# Mutations in a minibinder against a Bordetella GST C-terminal domain-containing protein

The target is a GST C-terminal domain-containing protein from Bordetella sp. N.

Target sequence: MVLERFFFFLTDVIAPSHAGFFLQRAGEPDGASLLQGRYATAALQAERFLKHNDYMAGAEFSIADIAAFTILKSLRANVPWDGSQEMAAWFRRVEARPAVQRGLRAFD

Starting minibinder sequence: GIYEVGFEDFTDEEKEELINLMKEILSGYKISEEEVKEKLKKIEEIFEKKAKELKEELGEEEEVVTPILDLLLNLAIVAKKKMEKLWKNQ

The predicted pose of the binder on its target:
Amino acid sequence: MVLERFFFFLTDVIAPSHAGFFLQRAGEPDGASLLQGRYATAALQAERFLKHNDYMAGAEFSIADIAAFTILKSLRANVPWDGSQEMAAWFRRVEARPAVQRGLRAFD
Amino acid sequence: GIYEVGFEDFTDEEKEELINLMKEILSGYKISEEEVKEKLKKIEEIFEKKAKELKEELGEEEEVVTPILDLLLNLAIVAKKKMEKLWKNQ
């Protein structure tokens, strides 16, 4: 379950979001828009993982949440995943971890 | 006492290696699932090596713990930000 959910976020959300970014930069906005439709849908479907669990692959924090948090934080302006109460609550749980604040500061 | 390994315990060279491994993992489409697992294992080995070094420095009175998921979370955040910054500058 953990690895399956981890690779879901890598392949269905992260990878196409990266490809969409490059298409936009290359002057291919129609292609970027098609990819956004796909990865936005995949990102929003992650709500189903939280219906009965506090985390993306079960009751406990795992690498699936790491992949999910990384990409959903990056997509926040473009994909309205935080309209889901389950997704928003999950994001706040992960964001509250001290490691998130240390990671944001370590970039200096 | 208890000493918790943090990202700032790593040297600049160790940080660069860790960040590059995580950037390769987070590429999502340039790497197989087997390669991702191998790179995650390499990251964990670097964390374990640091923990051993700190244990030797701090002595047997200190318990050194590696919060591996939080270190990975920290590293993933840093790696993703560096990937995005690089792409904006191309």

All structures and effects described here come from computation, not from experiment.

## 1. G28F/A76G

This variant leaves the modelled interaction essentially unchanged. In the binder's first helix, G28 only grazes target L10 and A15, whereas phenylalanine rests against target F7, L10 and T11. In the third helix, glycine at 76 gives up alanine's faint contact with target I66. The added hydrophobic contact brings no net benefit, and the starting sequence remains the working design.

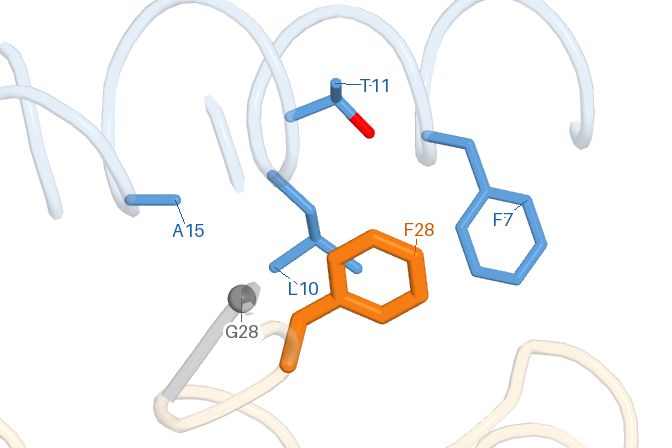
G28F beside target F7, L10, T11 and A15, with the old side chain in gray, the new one in orange and target residues in blue. The close-ups each come from a single predicted structure, whose polar contacts are dashed; a bond that most other predictions lack is treated as absent in the text.

## 2. I25V/K49R/K80E/E84M

The modelled interaction gets stronger. On the binder's third helix, E80 retains lysine's hydrogen bond to target H18 and its contact with T70, while M84 exchanges glutamate's hydrogen bond to target S74 for packing against F21. Binder positions 25 and 49 have little or no target contact before or after. Elsewhere, binder E4 gains a salt bridge to target R102, and binder Y29 engages target I14 and H18.

Methionine suits an aromatic neighbor, and glutamate may suit a histidine better than lysine does, but neither effect is isolated. All four mutations enter the working design.

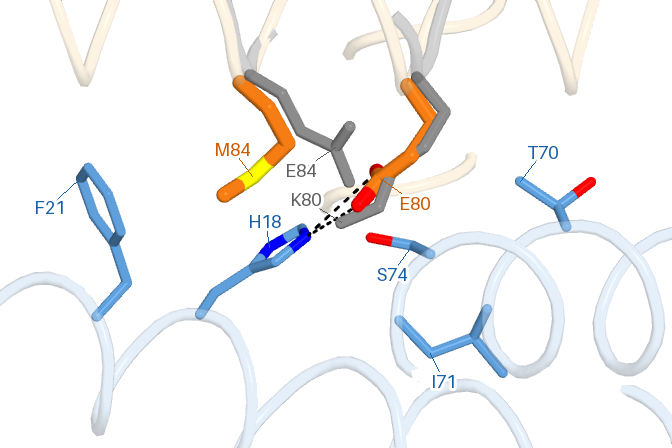
K80E and E84M with target H18, F21, T70, I71 and S74.

## 3. N74T/V78I/E80Q/W87M

Predicted binding stays about level. Along the binder's third helix, T74 preserves the hydrogen bond to the backbone of target A99, and I78 extends valine's contact with target F107 to G103 and A106. Q80 loses the hydrogen bond to target H18, and M87 keeps target F21 and R25 but releases H18 and F22. Gains and losses may cancel, and none of the mutations is retained.

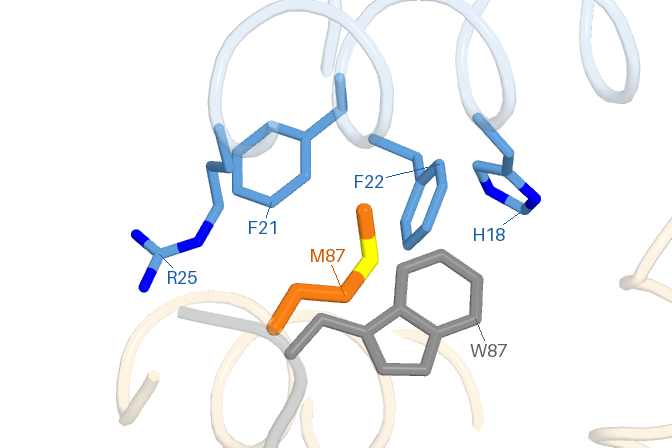
W87M with target H18, F21, F22 and R25.

## 4. L26D/E33S/V36D/V78I

These mutations are predicted to impair binding severely. In the binder's second helix, V36 lies against target F6 and F7, but aspartate reaches only F7. In the first helix, D26 loses leucine's light contacts with target L10 and T70, and nearby Y29 disengages from target I14 and H18. S33 and I78 keep their partners. Placing carboxylates against a nonpolar surface probably costs more than the new contacts with target R102 and A99 return.

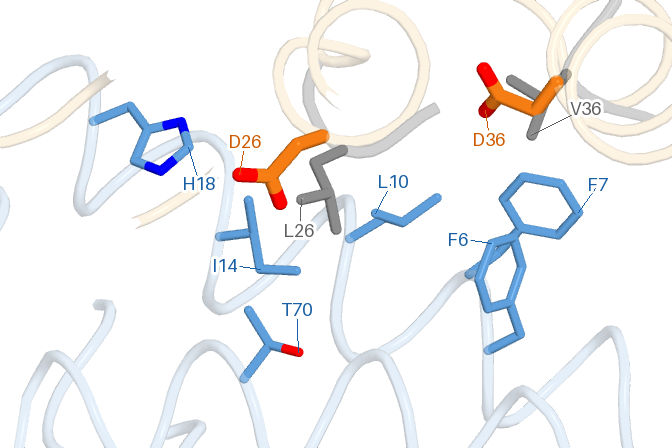
L26D and V36D with target F6, F7, L10, I14, H18 and T70.

## 5. K15Q/D70E/A76K/I77L

The modelled interaction becomes much weaker, and the binder can no longer be placed reliably. In the working design, K15 touches target F107, D70 forms a salt bridge with target R97, A76 sits against target T70, and I77 meets target F69 and V100. Lysine may be too long for the space at 76, but without a dependable structure the cause remains open.

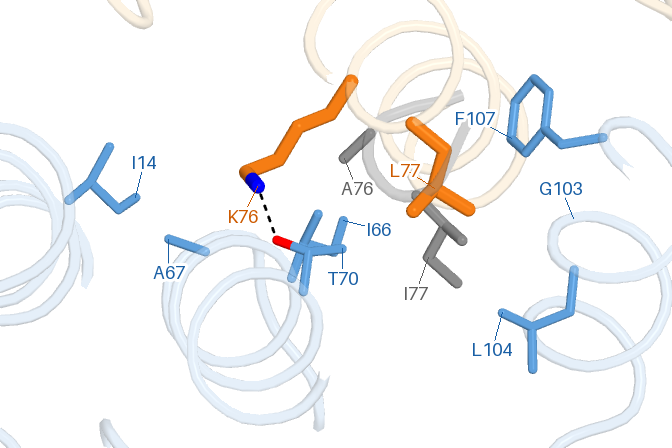
I77L and A76K with target I14, I66, T70, G103, L104 and F107.

## 6. F7R/K15R/D70N/K88D

A large loss of binding is predicted, with no trustworthy arrangement of the complex. The binder's loop residue F7 and helical K15 normally lean on target F107, and binder K88 on target F21. Arginine at 7 replaces an aromatic partner with a charge, and asparagine at 70 lacks the charge to pair with target R97. Either could contribute.

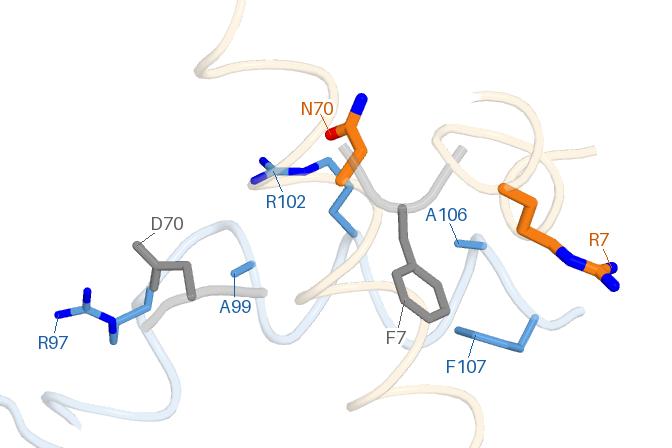
D70N and F7R, laid onto the working design's pose, with target R97, A99, R102, A106 and F107.

## 7. L69V/D70L

This pair weakens the modelled interaction greatly. At the start of the binder's third helix, the shorter V69 keeps target F61 but loses S62, while L70 still touches target A99 but cannot form the salt bridge with R97. Binder L73 also leaves target F61, and binder W87 loses its backbone hydrogen bond to target R25. Losing the ion pair and its neighboring packing together plausibly loosens the helix's hold.

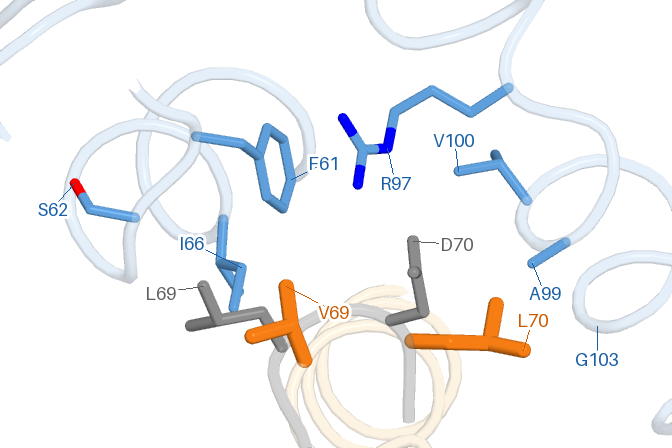
L69V and D70L with target F61, S62, I66, R97, A99 and V100.

## 8. D70T/V78I

The variant is predicted to impair binding. Binder T70 stays against target A99 but forfeits the salt bridge to R97. Binder I78 contacts target F107 as valine does, although binder K15 no longer reaches that ring. Since V78I also occurs in the neutral variant 3, the missing charge at 70 is the likelier cause.

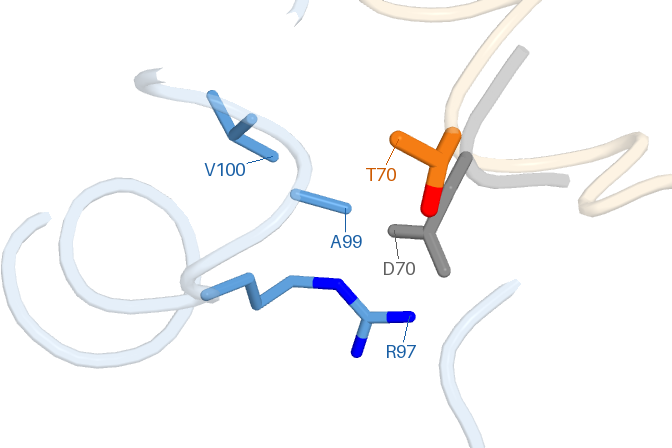
D70T with target R97, A99 and V100.

## 9. E80I/W87F

Here the modelled interaction gets weaker. Binder I80 maintains contact with target T70 but cannot hydrogen bond to H18. Binder F87 covers target H18 and F21, yet loses tryptophan's contact with F22 and its backbone hydrogen bond to R25. A polar partner and a larger ring seem to suit this patch, though variant 3 absorbs similar losses, so the contacts are only a partial explanation.

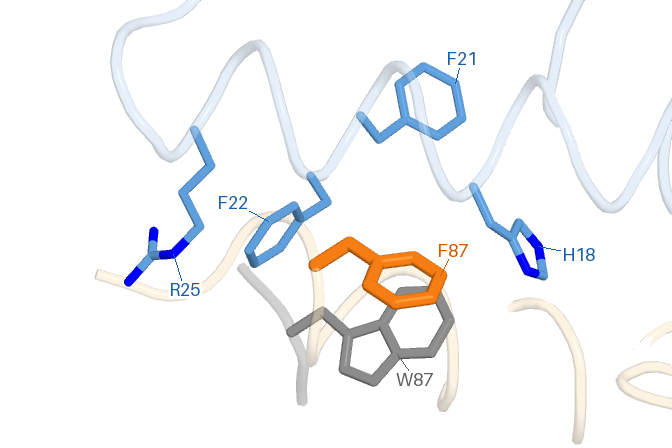
W87F with target H18, F21, F22 and R25.

## 10. E8K/D70W/A76P/Q90K

Predicted binding falls sharply, and the binder's position becomes uncertain. The binder's loop residues E8 and Q90 only brush target A106 and R25, so the helical mutations are the more obvious suspects. Tryptophan at 70 removes the charge that pairs with target R97. Proline at 76, where alanine faces target T70, lacks a backbone amide hydrogen and may distort the third helix.

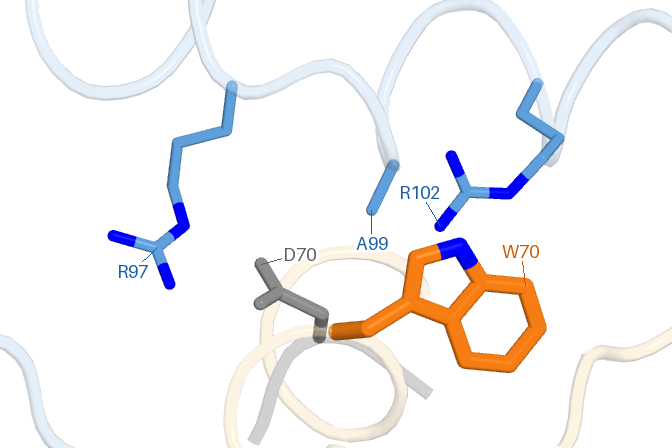
D70W, laid onto the working design's pose, with target R97, A99 and R102.

## 11. F7Y/Y29V/L73W/E80S

The modelled interaction is far weaker, and no credible complex emerges. In the working design, binder F7 meets target F107, Y29 lies along target I14 and A15, and both Y29 and E80 hydrogen bond to target H18. Valine cannot make that bond, and serine is probably too short. Tryptophan may also overfill the site that binder L73 occupies among target F61, I66 and F69.

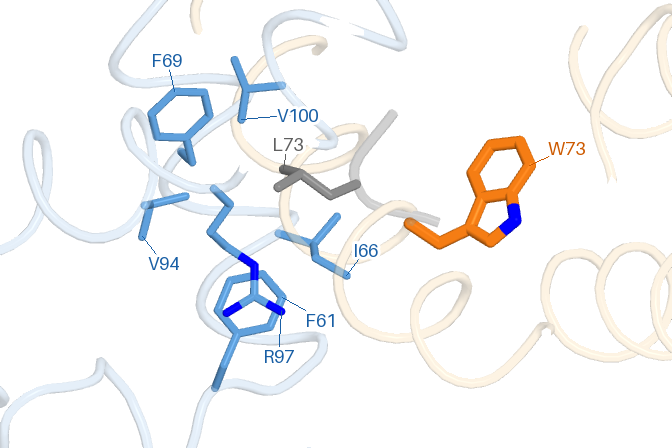
L73W, laid onto the working design's pose, with target F61, I66, F69, V94, R97 and V100.

## 12. E4A/I19A/L26F/W87D

This combination is predicted to impair binding strongly. The alanines remove the salt bridge from binder E4 to target R102 and the contact of binder I19 with target F107. D87 abandons target H18, F21 and F22, an aromatic surface poorly matched to a small charged group. Binder F26 sits more firmly against target I14 and T70 than leucine does, but binder Y29 loses I14 and H18, perhaps through crowding.

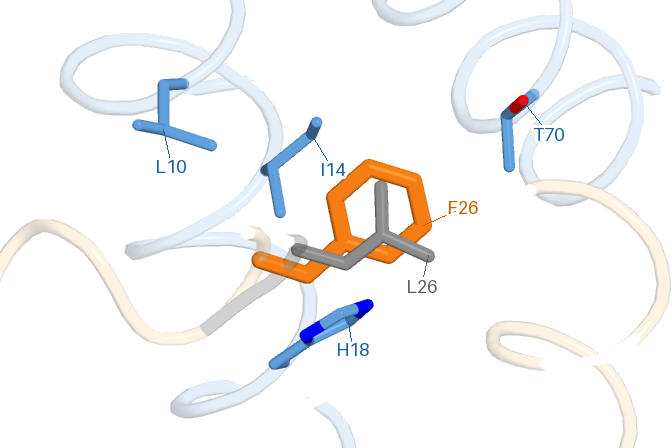
L26F with target L10, I14, H18 and T70.

## 13. A76G/M83E

The modelled interaction weakens. Removing the methyl group at binder position 76 leaves only a glancing contact with target T70. Binder E83 lies closer against target H18 than methionine does, but binder W87 loses its backbone hydrogen bond to target R25. Glycine may destabilize the helix, although its presence in the neutral variant 1 argues against blaming it alone.

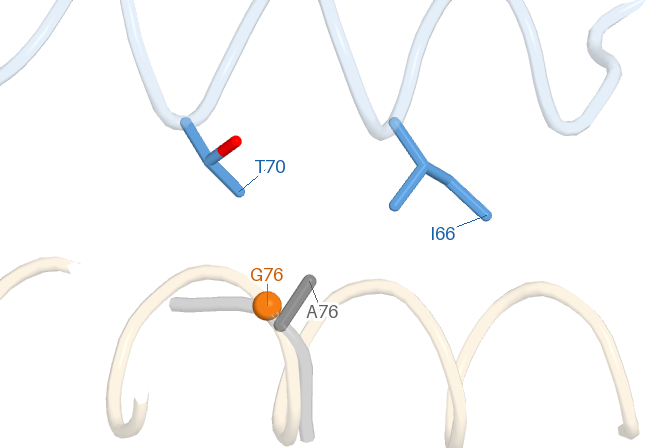
A76G with target I66 and T70.

## 14. L26I/L40S/E80Q/M83W

Binding is predicted to be much poorer. Binder Q80 hydrogen bonds to target H18 and S74, and W83 spreads over target H18, F21 and F22. However, binder W87 loses H18, suggesting that the tryptophans compete. In the second helix, S40 gives up leucine's contact with target F6, and in the first, I26 no longer reaches target T70. The new contacts evidently do not compensate.

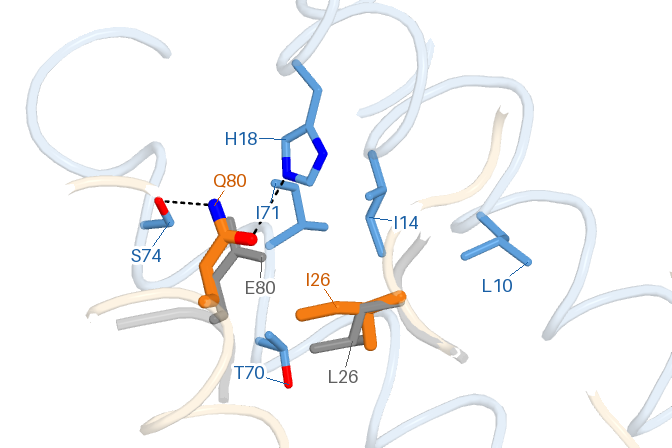
E80Q and L26I with target L10, I14, H18, T70, I71 and S74.

## 15. N74T/K88A

The pair is predicted to improve binding. Binder N74 hydrogen bonds to the backbone of target A99 and touches G103, whereas threonine drops that bond and nestles against G103, L104 and F107. At the end of the third helix, A88 trades lysine's contact with target F21 for a backbone hydrogen bond to R25. Binder E8 also gains a salt bridge to target R102.

Threonine's methyl group may suit this nonpolar patch, and removing lysine may ease repulsion near target R25. Because N74T also appears in the neutral variant 3, with different contacts, it cannot take sole credit. Both mutations join the working design.

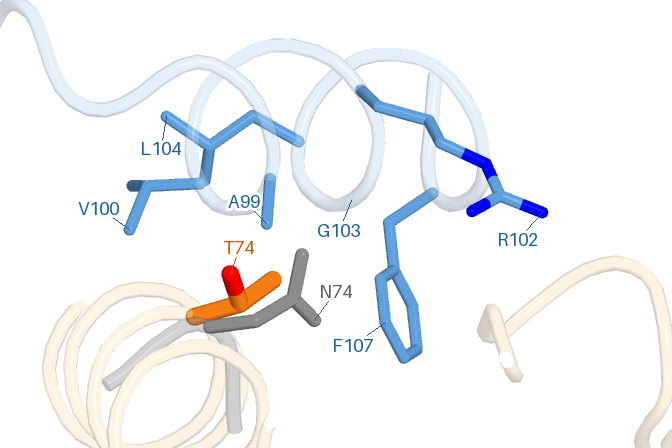
N74T with target A99, V100, R102, G103, L104 and F107.

## 16. K15R/G28K/E33S/L40N

The modelled interaction deteriorates greatly, leaving no well-defined binding mode. Binder K15 and E33 ordinarily rest on target F107 and F7, respectively, while G28 and L40 lightly touch target L10 and F6. Lysine at 28 and asparagine at 40 would bring polar groups to a hydrophobic face, which may be unfavorable. K15R also occurs in variant 6, but is never tested alone.

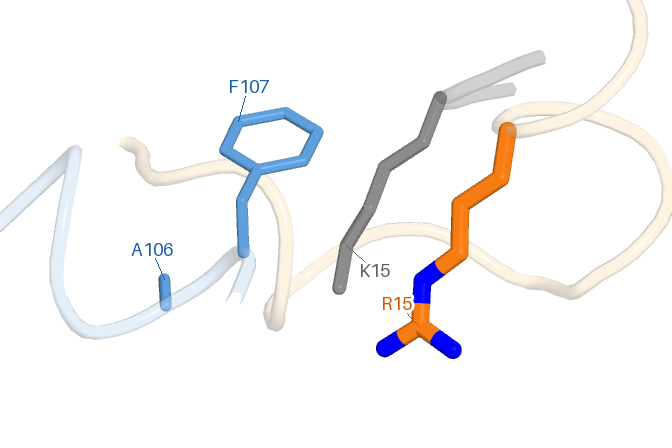
K15R, laid onto the working design's pose, with target A106 and F107.

## 17. L26K/P67Y

These mutations are predicted to impair binding substantially. Binder K26 replaces leucine's packing against target T70 with a hydrogen bond, and Y67 loses proline's slight contact with target A99. Binder T74 shifts from target G103 to R102, and the salt bridge from binder E8 to R102 disappears. Partly burying a charge at 26, or losing the rigid proline just before the third helix, could explain the decline.

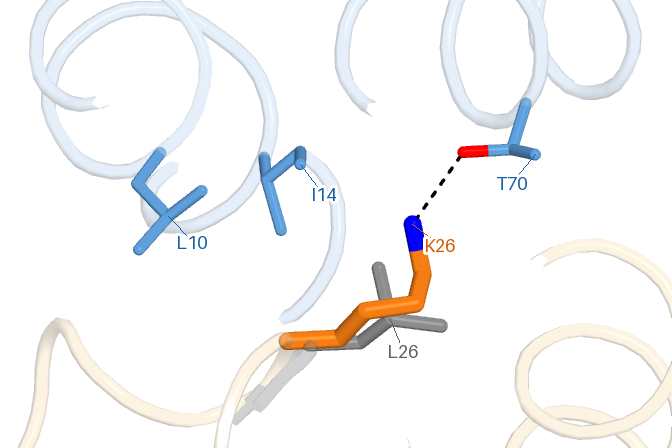
L26K with target L10, I14 and T70.

## 18. Y29E/L73D

The modelled interaction gets much weaker, and the complex cannot be predicted with confidence. Binder L73 normally fits among target F61, I66, F69 and V100, while binder Y29 covers target I14, A15 and H18. Carboxylates are costly to remove from water and supply little nonpolar surface, so both mutations probably conflict with these sites.

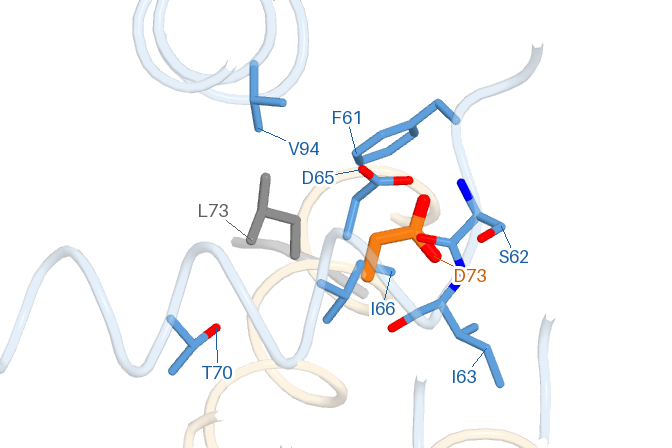
L73D, laid onto the working design's pose, with target F61, S62, I63, D65, I66, T70 and V94.

## 19. I19L/E33Q/L69I/A88G

Predicted binding declines. Binder L19 and Q33 preserve the contacts with target F107 and F7, and I69 adds target I63 to leucine's partners F61, S62 and I66. Binder G88 loses the backbone hydrogen bond to target R25, possibly because glycine lets the helix end fray. The contacts otherwise explain little, and the working design is unchanged.

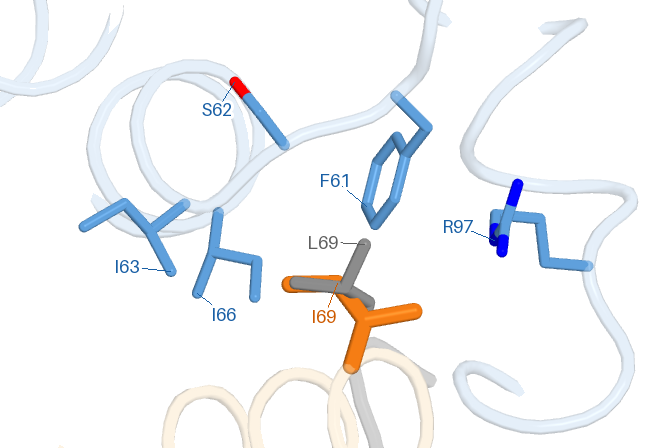
L69I with target F61, S62, I63, I66 and R97.

## The resulting design and the target's preferences

The best design is variant 15, which carries I25V/K49R/N74T/K80E/E84M/K88A. Its interface is modelled with confidence, and it is predicted to bind better than the starting sequence.

Final sequence: GIYEVGFEDFTDEEKEELINLMKEVLSGYKISEEEVKEKLKKIEEIFERKAKELKEELGEEEEVVTPILDLLLTLAIVAEKKMMKLWANQ

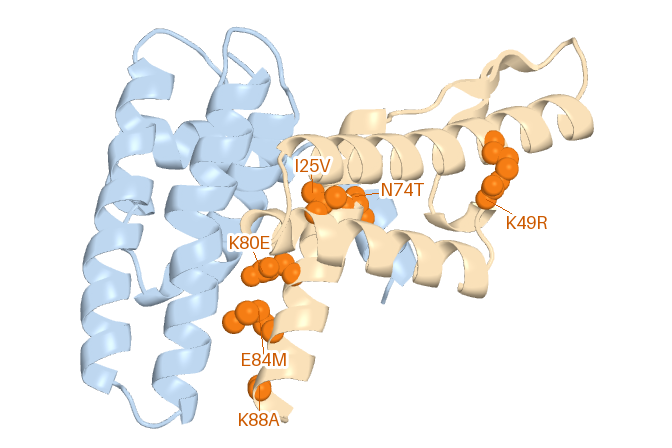
The final complex, with the target in pale blue, the binder in pale orange and side chains that differ from the start as orange spheres.

Because mutations are always tested in groups, preferences at single positions are inferences. The predictions favor a largely nonpolar face on the binder's third helix: leucines at 69 and 73 against the target's F61 and I66 region, I77 against target F69 and L104, a small residue at 76 facing target T70, and threonine at 74 near target G103. Target F107 is flanked by binder F7, K15, I19 and V78, while binder V36 covers target F6 and F7. The target's H18, F21 and F22 patch suits tryptophan at 87 and methionine at 84, with alanine at 88 allowing a backbone hydrogen bond to target R25.

The favored polar groups have specific partners. Binder D70 pairs with target R97, binder E4 and E8 with target R102, and binder Y29 and E80 hydrogen bond to target H18. Every variant that replaces D70, L26, Y29, L69 or L73 is predicted to bind less well. The predictions disfavor charges at the hydrophobic positions 26, 36, 73 and 87, lysine or proline at 76, and added bulk that gains contacts at the expense of existing ones.